# Fitting a minibinder to an acidic face of a DUF1801 protein

This site mixes exposed hydrophobic side chains with many carboxylates. A binder has to cover the former while leaving the latter either in water or paired with polar partners. The target is a DUF1801 domain-containing protein from an unclassified Virgibacillus, and the binder is a helical miniprotein of 93 residues. None of these binders has been made or assayed, so all structures and binding effects are computed predictions.

Target sequence: MYGQKTQETDNSVIEFIENGESIERREEAYMLIDVFSEVTGYDPKMWRTGIIGFGKYNYYFPSGHEGEAPLVGFSPRKAKIGLYIEVEDIQCGELLKQLGPYTVGKYCMYINKVEDIHLDTLKAVVKRSVANLQEKHPHGD

Starting binder: RSLRTDLEIYARATLAFLRRVARGGGRSGSDRRVGRFILREMAAFLRRYDPSDPFIRFIAELIEEALESERADEFTRYFQLILAALLERLRRQ

Computed backbone of the complex, before any changes:
Amino acid sequence: MYGQKTQETDNSVIEFIENGESIERREEAYMLIDVFSEVTGYDPKMWRTGIIGFGKYNYYFPSGHEGEAPLVGFSPRKAKIGLYIEVEDIQCGELLKQLGPYTVGKYCMYINKVEDIHLDTLKAVVKRSVANLQEKHPHGD
Amino acid sequence: RSLRTDLEIYARATLAFLRRVARGGGRSGSDRRVGRFILREMAAFLRRYDPSDPFIRFIAELIEEALESERADEFTRYFQLILAALLERLRRQ
């Protein structure tokens, strides 16, 4: 899950993307913005953790403090792309088999390139994840 | 942040959209989602500059026309006009 310093900001997403090193990585960021915005209905926002996030929900640390996190997000890093998608409790094993190559990190999934994955499968996984998070963390509750 | 730096950033973002369209992604409404986000971000950056500057007003008008476009080809043409205007201003910097 996300760390204590996860916060939505007003920093420019476009500036962040365009300060990236490669044309390919920049284009991949726009492809992921298209996918995540379509599924969530939110515009991207920069988070303090360097994540481009879509939507927001509140959660509680074991200590009782509240945190906030994006419903879904990505981080277009130099070597790999982090995909911040909550997949616990959504029974998406068959979908994930169809996604394409990825590895699992402590806080996210990693992919090497967007062209290596099936975007329609990604949309399906994200759709299930967001629906589950919104059920578990209802607005105003 | 200087005007030149902002112009470079948004020229690259505008070109990125046009490259998506050129690869066959711009025929439907789905590509306009990313384009509309870029335009809204560009409109936000323009608010840092003098609204009476003819260049600032011209870009703002193109953004408004693009956001009102009903067709994908019209939307794309406004991006081409915006890119041309940004590059012309950069050439004079």

At the start, binder helices 1 and 2 lie across target Ile14 and Tyr30, while binder arginines reach target Glu15, Glu18, Glu27, Asp34 and Asp43. Mutations are always in the binder. Each variant is built from and compared with the parent sequence, meaning the best design so far.

## 1. p.Val34Thr and p.Glu41Asn

How does helix 2 take two neutral, polar replacements?

Result: Predicted affinity is far lower, and the parent sequence stays. Binder Val34 normally rests on target Tyr30 and Asp34, while Glu41 hydrogen-bonds to target Ser12. The variant has no reliable placement, so neither mutation can be singled out.

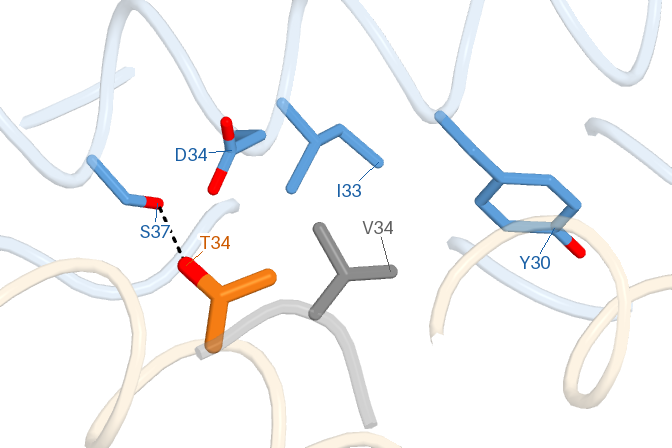
p.Val34Thr near target Tyr30, Ile33, Asp34 and Ser37, with the old side chain gray, the new one orange and target residues blue. Throughout, dashed lines are the polar contacts of just the one model drawn; the text counts only contacts that most of the models share.

## 2. p.Ile9Val, p.Arg19Lys and p.Phe37Leu

What follows from three smaller side chains of similar character?

Result: Computed binding goes down, and none is kept. Binder Val9 loses target Ile14, and Lys19 gives up only glancing contacts. Binder Leu37 keeps target Ile14 and Pro44 but trades Val13 and Asp43 for Ile33. Thinner hydrophobic coverage may contribute.

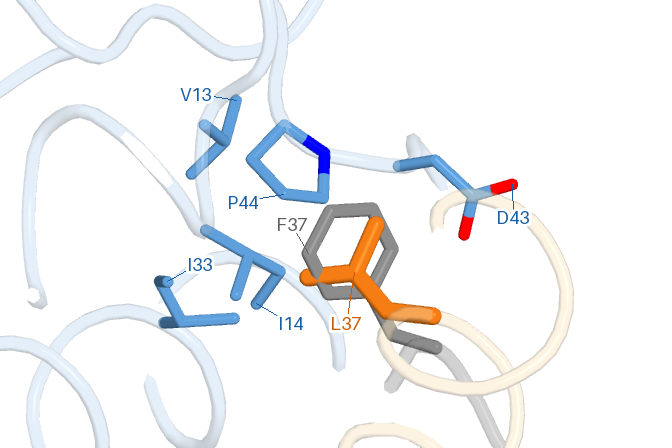
p.Phe37Leu among target Val13, Ile14, Ile33, Asp43 and Pro44.

## 3. p.Ser30Gly

What does glycine do early in helix 2?

Result: It is predicted to be harmless but is not adopted here. Either residue only grazes target Asp34, suggesting that the serine hydroxyl adds little.

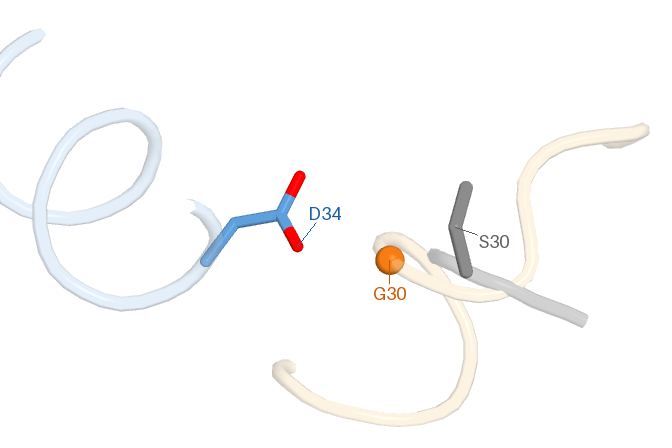
p.Ser30Gly beside target Asp34.

## 4. p.Arg20Glu, p.Val34Ala and p.Arg40Tyr

What happens when two arginines are replaced and a valine shortened?

Result: The variant is predicted to bind more weakly and is set aside. Binder Arg20 and Arg40 had formed salt bridges with target Asp34 and Asp43, respectively. The binder now sits differently, with Ala34 on target Tyr59 and Phe61, and Tyr40 on target Arg48 and Thr49. A poorer charge match may drive the move.

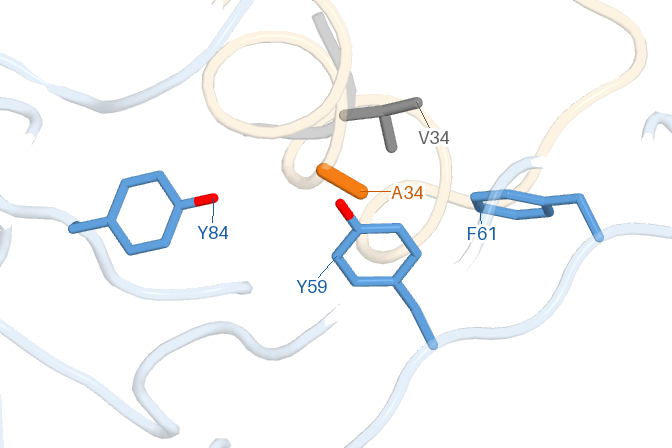
p.Val34Ala near target Tyr59, Phe61 and Tyr84, with the old binder overlaid on the new pose.

## 5. p.Arg12Asn, p.Arg20Tyr and p.Arg23Asn

How do neutral residues compare with arginines along helix 1?

Result: By the model, this variant is far less likely to bind, so the arginines stay. They pair with target Glu18, Asp34 and Glu27, respectively. Without them no dependable pose emerges, suggesting that together they position the helix.

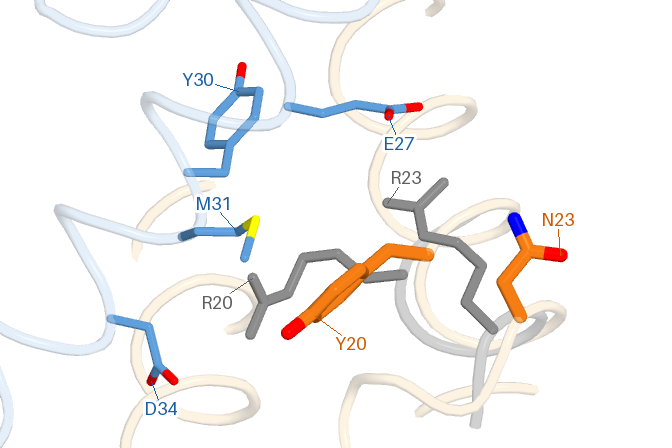
p.Arg20Tyr and p.Arg23Asn overlaid on the earlier pose, near target Glu27, Tyr30, Met31 and Asp34.

## 6. p.Phe37Ala

What if this helix 2 side chain becomes a methyl group?

Result: Computed binding drops sharply, and alanine is rejected. The binder's ring covers target Val13, Ile14, Asp43 and Pro44. Alanine is probably too small for that patch, and the binder finds no convincing placement.

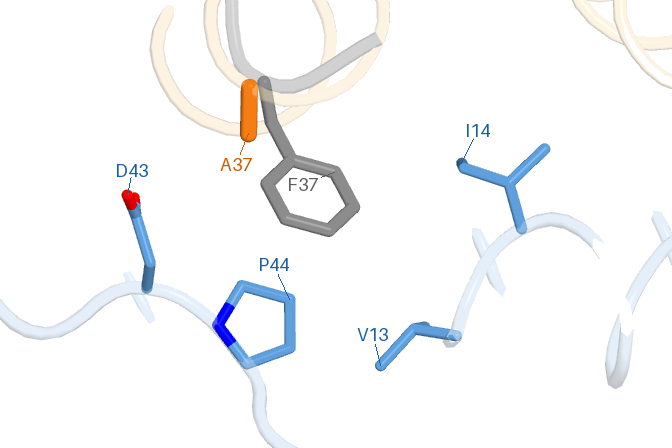
p.Phe37Ala overlaid on the earlier pose, facing target Val13, Ile14, Asp43 and Pro44.

## 7. p.Arg1Asn, p.Ser30Gly and p.Phe37Val

How does valine fare there, alongside glycine and an N-terminal asparagine?

Result: The variant is predicted to bind more tightly and becomes the parent sequence. Binder Asn1 replaces a salt bridge to target Glu15 with a hydrogen bond, Gly30 still grazes target Asp34, and Val37 touches only target Pro44. Binder Tyr10 gains a hydrogen bond to target Ser12, and binder Ile38 reaches target Ile14. A compact, branched residue may let its neighbors settle closer, though the credit belongs to the set.

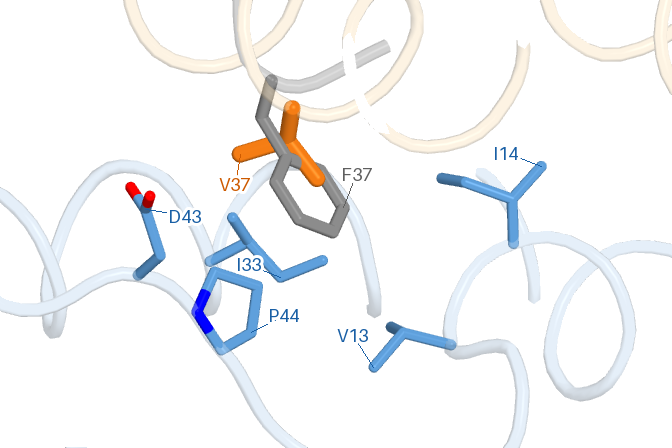
p.Phe37Val near target Val13, Ile14, Ile33, Asp43 and Pro44.

## 8. p.Asp31Leu

What comes of making a helix 2 acid hydrophobic?

Result: Predicted affinity is much lower, so Asp31 stays, although it has no stable target contact. Leu31 gains a backbone hydrogen bond to target Asp34, but binder Asn1, Tyr10 and Arg23 lose their polar links to target Glu15, Ser12 and Glu27. Aspartate often stabilizes the start of a helix and may support the interface indirectly.

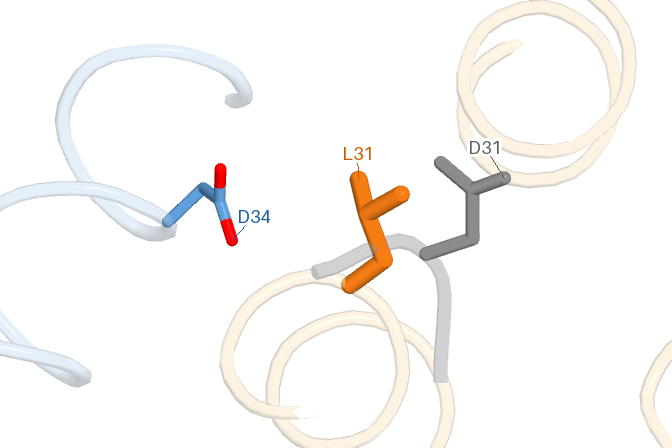
p.Asp31Leu beside target Asp34.

## 9. p.Ala85His

Does histidine in helix 4 make a difference?

Result: Computed binding is essentially unchanged, and alanine stays. Neither residue engages the target steadily, which probably explains the tolerance.

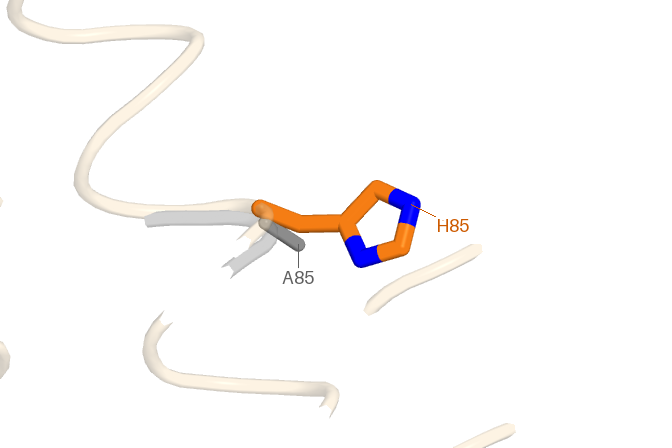
p.Ala85His, with no target residue near enough to draw.

## 10. p.Tyr10Phe and p.Val34Thr

What if helix 1 loses a hydroxyl and helix 2 gains one?

Result: The pair is predicted to be harmful and is dropped. Binder Phe10 still touches target Ile14 but cannot hydrogen-bond to target Ser12. Binder Thr34 leaves target Tyr30 and Asp34 for Ile33, and binder Arg33 loses its salt bridge to target Asp34. These losses may add up.

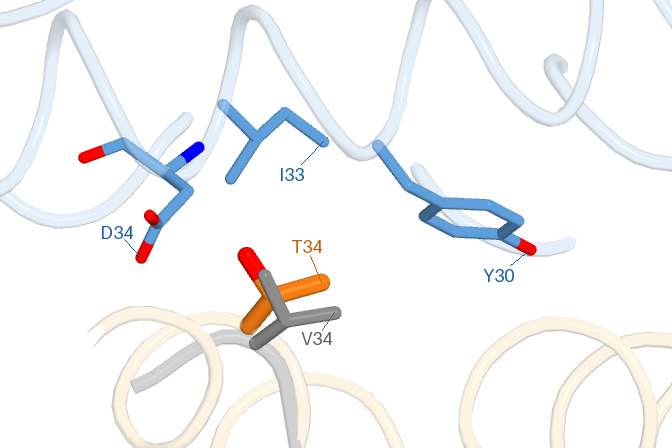
p.Val34Thr against target Tyr30, Ile33 and Asp34.

## 11. p.Arg27Val, p.Asp31Leu and p.Arg47Glu

How does the binder respond to charge changes in helix 2 and the preceding loop?

Result: It is predicted to bind far more weakly, and the parent sequence stands. None of the original residues holds the target steadily, yet binder Arg19 and Arg33 lose salt bridges to target Glu27 and Asp34. Variant 8 suggests that p.Asp31Leu could suffice for the decline.

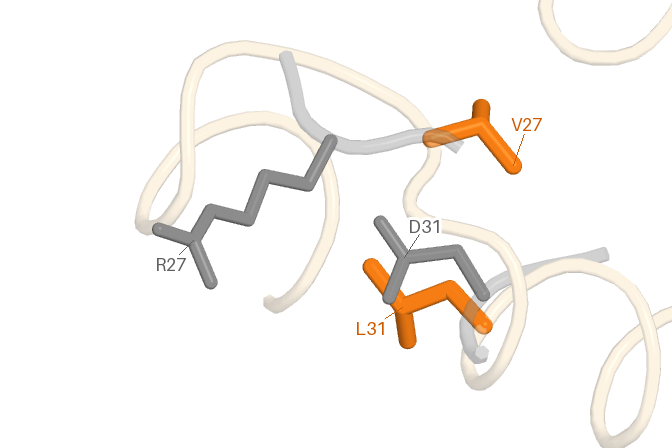
p.Arg27Val and p.Asp31Leu, with the old binder overlaid on the new pose and no target residue near enough to draw.

## 12. p.Val34Thr and p.Phe58Arg

How does Thr34 behave with an arginine in helix 3?

Result: Predicted affinity holds about level, and neither mutation is adopted. Binder Thr34 touches target Ile33 and hydrogen-bonds to target Asp34, while binder Arg33 loses its bridge to that aspartate. Arg58 makes no lasting target contact. Threonine is thus tolerable in this combination.

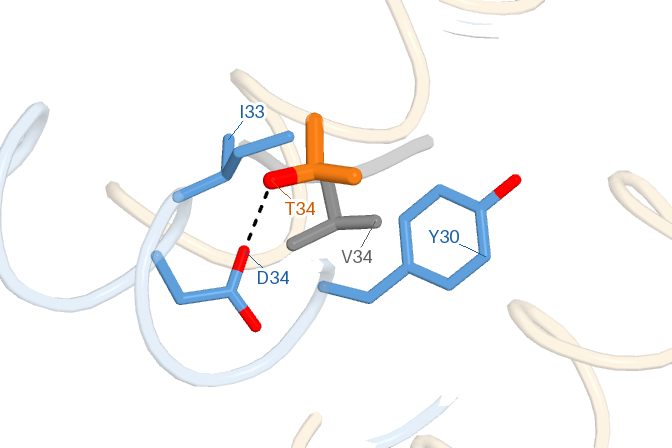
p.Val34Thr beside target Tyr30, Ile33 and Asp34.

## 13. p.Asn1Leu and p.Val37Thr

What if the N-terminus turns hydrophobic and position 37 polar?

Result: Computed binding falls steeply, and both are discarded. Binder Leu1 loses the hydrogen bond to target Glu15, which now lies near binder Asp6, a like charge, though it gains a bridge to binder Arg48. Thr37 still touches target Pro44, but its hydroxyl may suit that nonpolar ring poorly. Either mutation could be responsible.

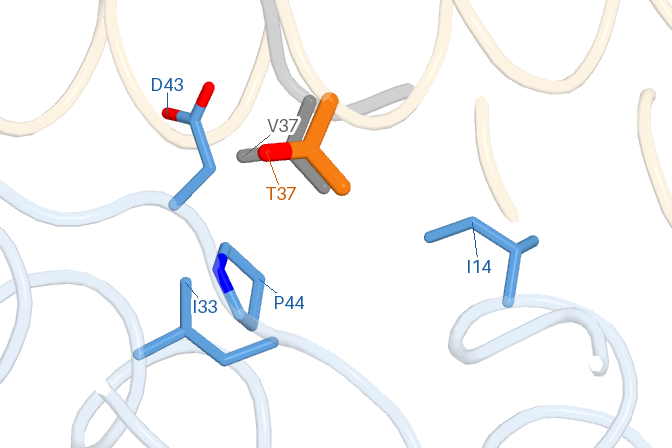
p.Val37Thr near target Ile14, Ile33, Asp43 and Pro44.

## 14. p.Tyr10Phe, p.Arg27Lys and p.Val34Thr

What happens when a loop lysine joins the pair from variant 10?

Result: The model makes binding far less likely, so nothing carries forward. The pose shifts, binder Phe10 lacks the bond to target Ser12, and binder Arg33 releases target Asp34 and Glu38. Thr34 hydrogen-bonds to target Asp34 as in variant 12, so that bond does not ensure tolerance. Lys27 has no steady target contact, leaving the size of the drop unexplained.

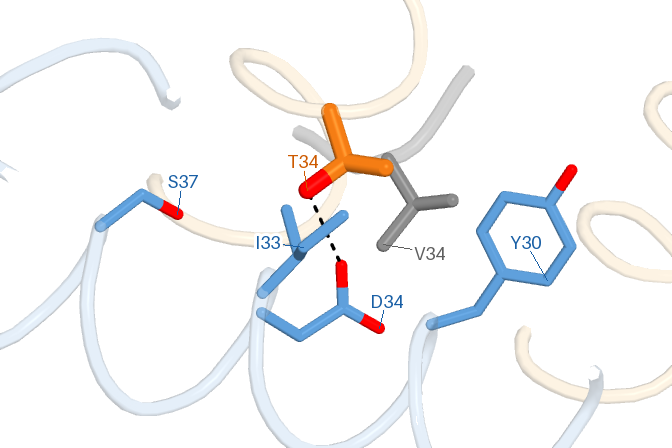
p.Val34Thr near target Tyr30, Ile33, Asp34 and Ser37.

## 15. p.Tyr10Phe, p.Arg33Gln and p.Glu41Leu

How does a less polar binding face perform?

Result: Predicted affinity is far lower, and the variant is dropped. Binder Glu41 had hydrogen-bonded to target Ser12 and the backbone of Val13 and Ile14, which a leucine side chain cannot do. In a different pose, Leu41 lies on target Tyr30 and Ile33, while Gln33 meets target Met31 instead of Asp34. The lost polar bonds probably help set the binder's alignment.

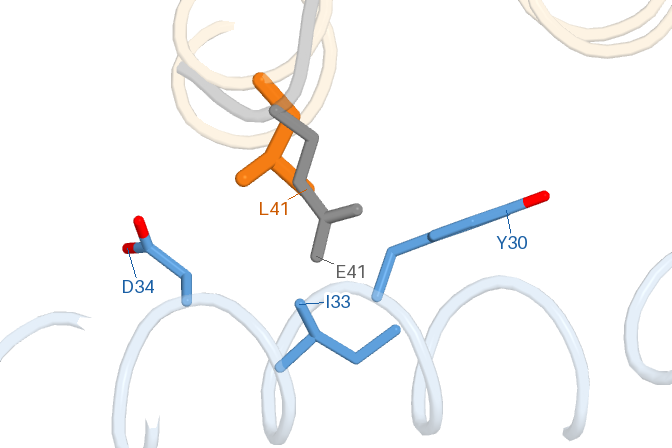
p.Glu41Leu near target Tyr30, Ile33 and Asp34, with the old binder overlaid on the new pose.

## 16. p.Tyr10Phe and p.Arg19Lys

What do two conservative mutations in helix 1 do?

Result: They are predicted to be harmless but are not retained. Binder Phe10 keeps target Ile14 without bonding to Ser12, and Lys19 loses the bridge to target Glu27. A new bridge from binder Arg33 to target Glu38 may compensate. The tyrosine hydroxyl appears dispensable in this setting.

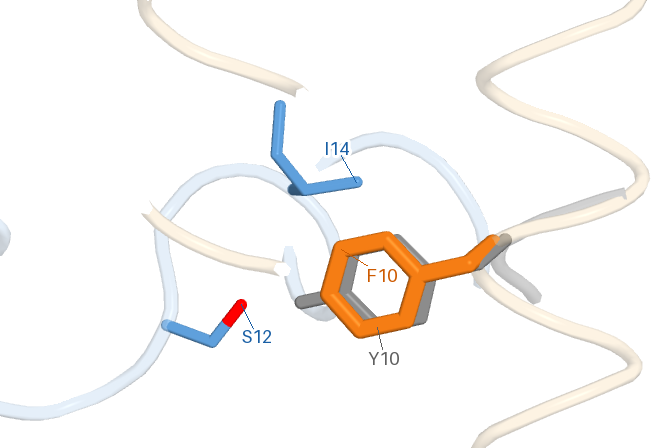
p.Tyr10Phe beside target Ser12 and Ile14.

## 17. p.Val34Glu and p.Glu41Lys

What follows from adding one charge to helix 2 and reversing another?

Result: Computed binding goes far down, and the parent sequence remains. No trustworthy pose forms. Plausibly, binder Glu34 repels target Asp34, while Lys41 cannot accept hydrogen bonds from the backbone of target Val13 and Ile14.

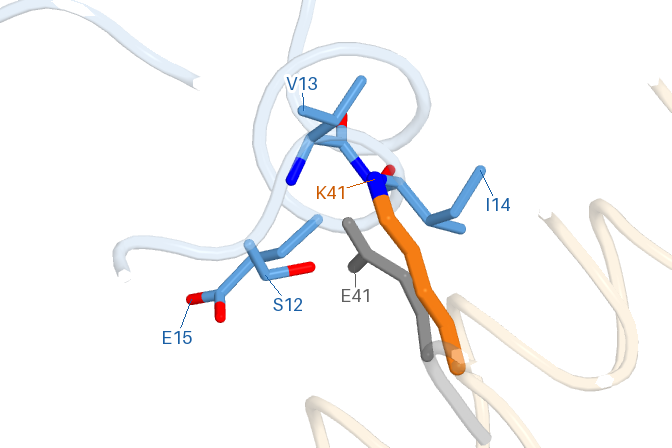
p.Glu41Lys overlaid on the earlier pose, near target Ser12, Val13, Ile14 and Glu15.

## 18. p.Gln80Lys

Does a positive charge in helix 4 matter?

Result: Predicted affinity is higher, and Lys80 joins the parent sequence. Neither residue contacts the target steadily, and binder Arg19 and Ile38 lose contacts with target Glu27 and Ile14. The contacts do not explain the gain; long-range attraction to the acidic site is one possibility.

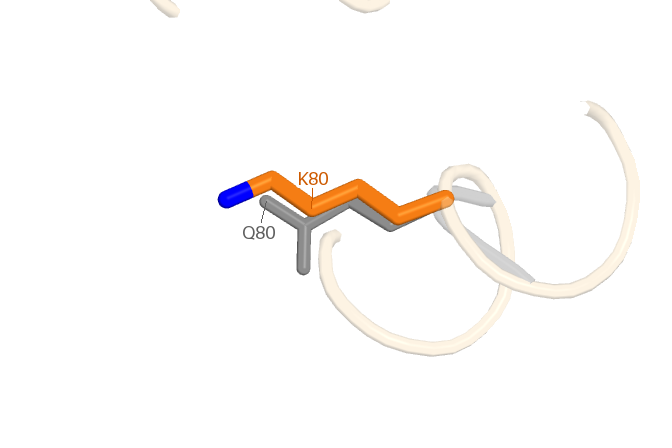
p.Gln80Lys, with no target residue close enough to show.

## 19. p.Glu64Ala and p.Glu70Arg

What comes of replacing glutamates in helix 3 and the following loop?

Result: The pair is predicted to be helpful, and both carry forward. Neither position has a stable target contact before or after. A more positive overall charge might help, but no direct interaction accounts for the change.

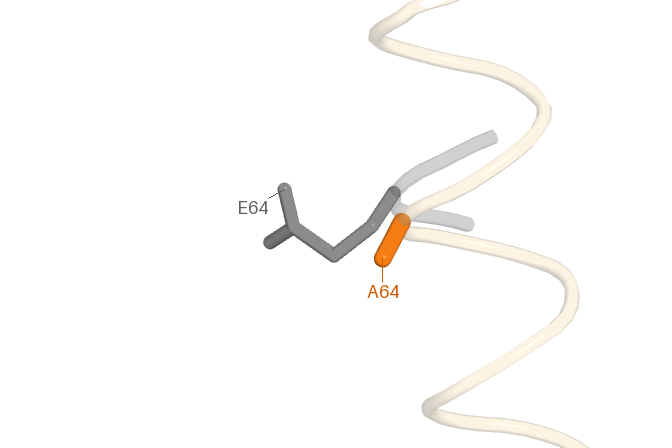
p.Glu64Ala, with no target residue within drawing range.

## What this target wants from a binder

Variant 19 is the best design overall and is predicted to bind far more tightly than the start, with a confidently modelled interface. It carries p.Arg1Asn, p.Ser30Gly, p.Phe37Val, p.Glu64Ala, p.Glu70Arg and p.Gln80Lys.

Final binder: NSLRTDLEIYARATLAFLRRVARGGGRSGGDRRVGRVILREMAAFLRRYDPSDPFIRFIAELIAEALESRRADEFTRYFKLILAALLERLRRQ

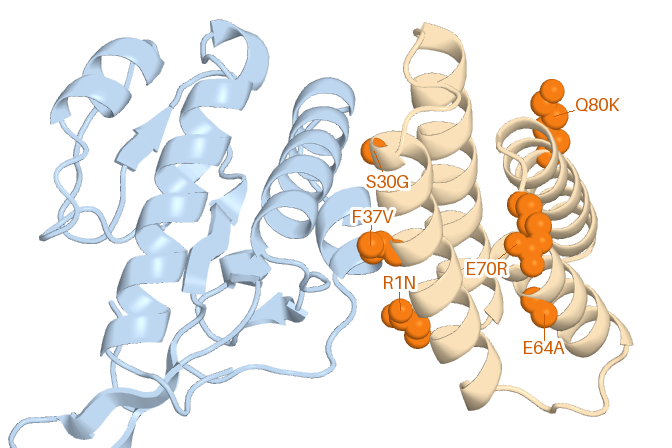
The final complex, with the target pale blue, the binder pale orange and side chains that differ from the start as orange spheres.

The predictions favor a hydrophobic center, with binder Ile9 and Tyr10 on target Ile14, and binder Ala16, Val34 and Ile38 on target Tyr30. At binder position 37, facing target Pro44, valine belongs to the best combination, whereas alanine alone is predicted to be very harmful.

Around that center, they favor binder arginines at 12, 20, 23, 33 and 40 to meet target Glu18, Asp34, Glu27, Asp34 again and Asp43. They also favor a hydrogen-bond acceptor like binder Glu41 for target Ser12 through Ile14, and a polar first residue for target Glu15. Most of this evidence comes from combined mutations. Extra positive charge away from the interface appears useful too.

The predictions argue against stripping the interface arginines, replacing binder Glu41, or putting leucine in place of binder Asp31. Polar residues at binder positions 34 and 37 are also best avoided: threonine at 34 is tolerated in one combination, but no variant carrying such a residue improves computed binding.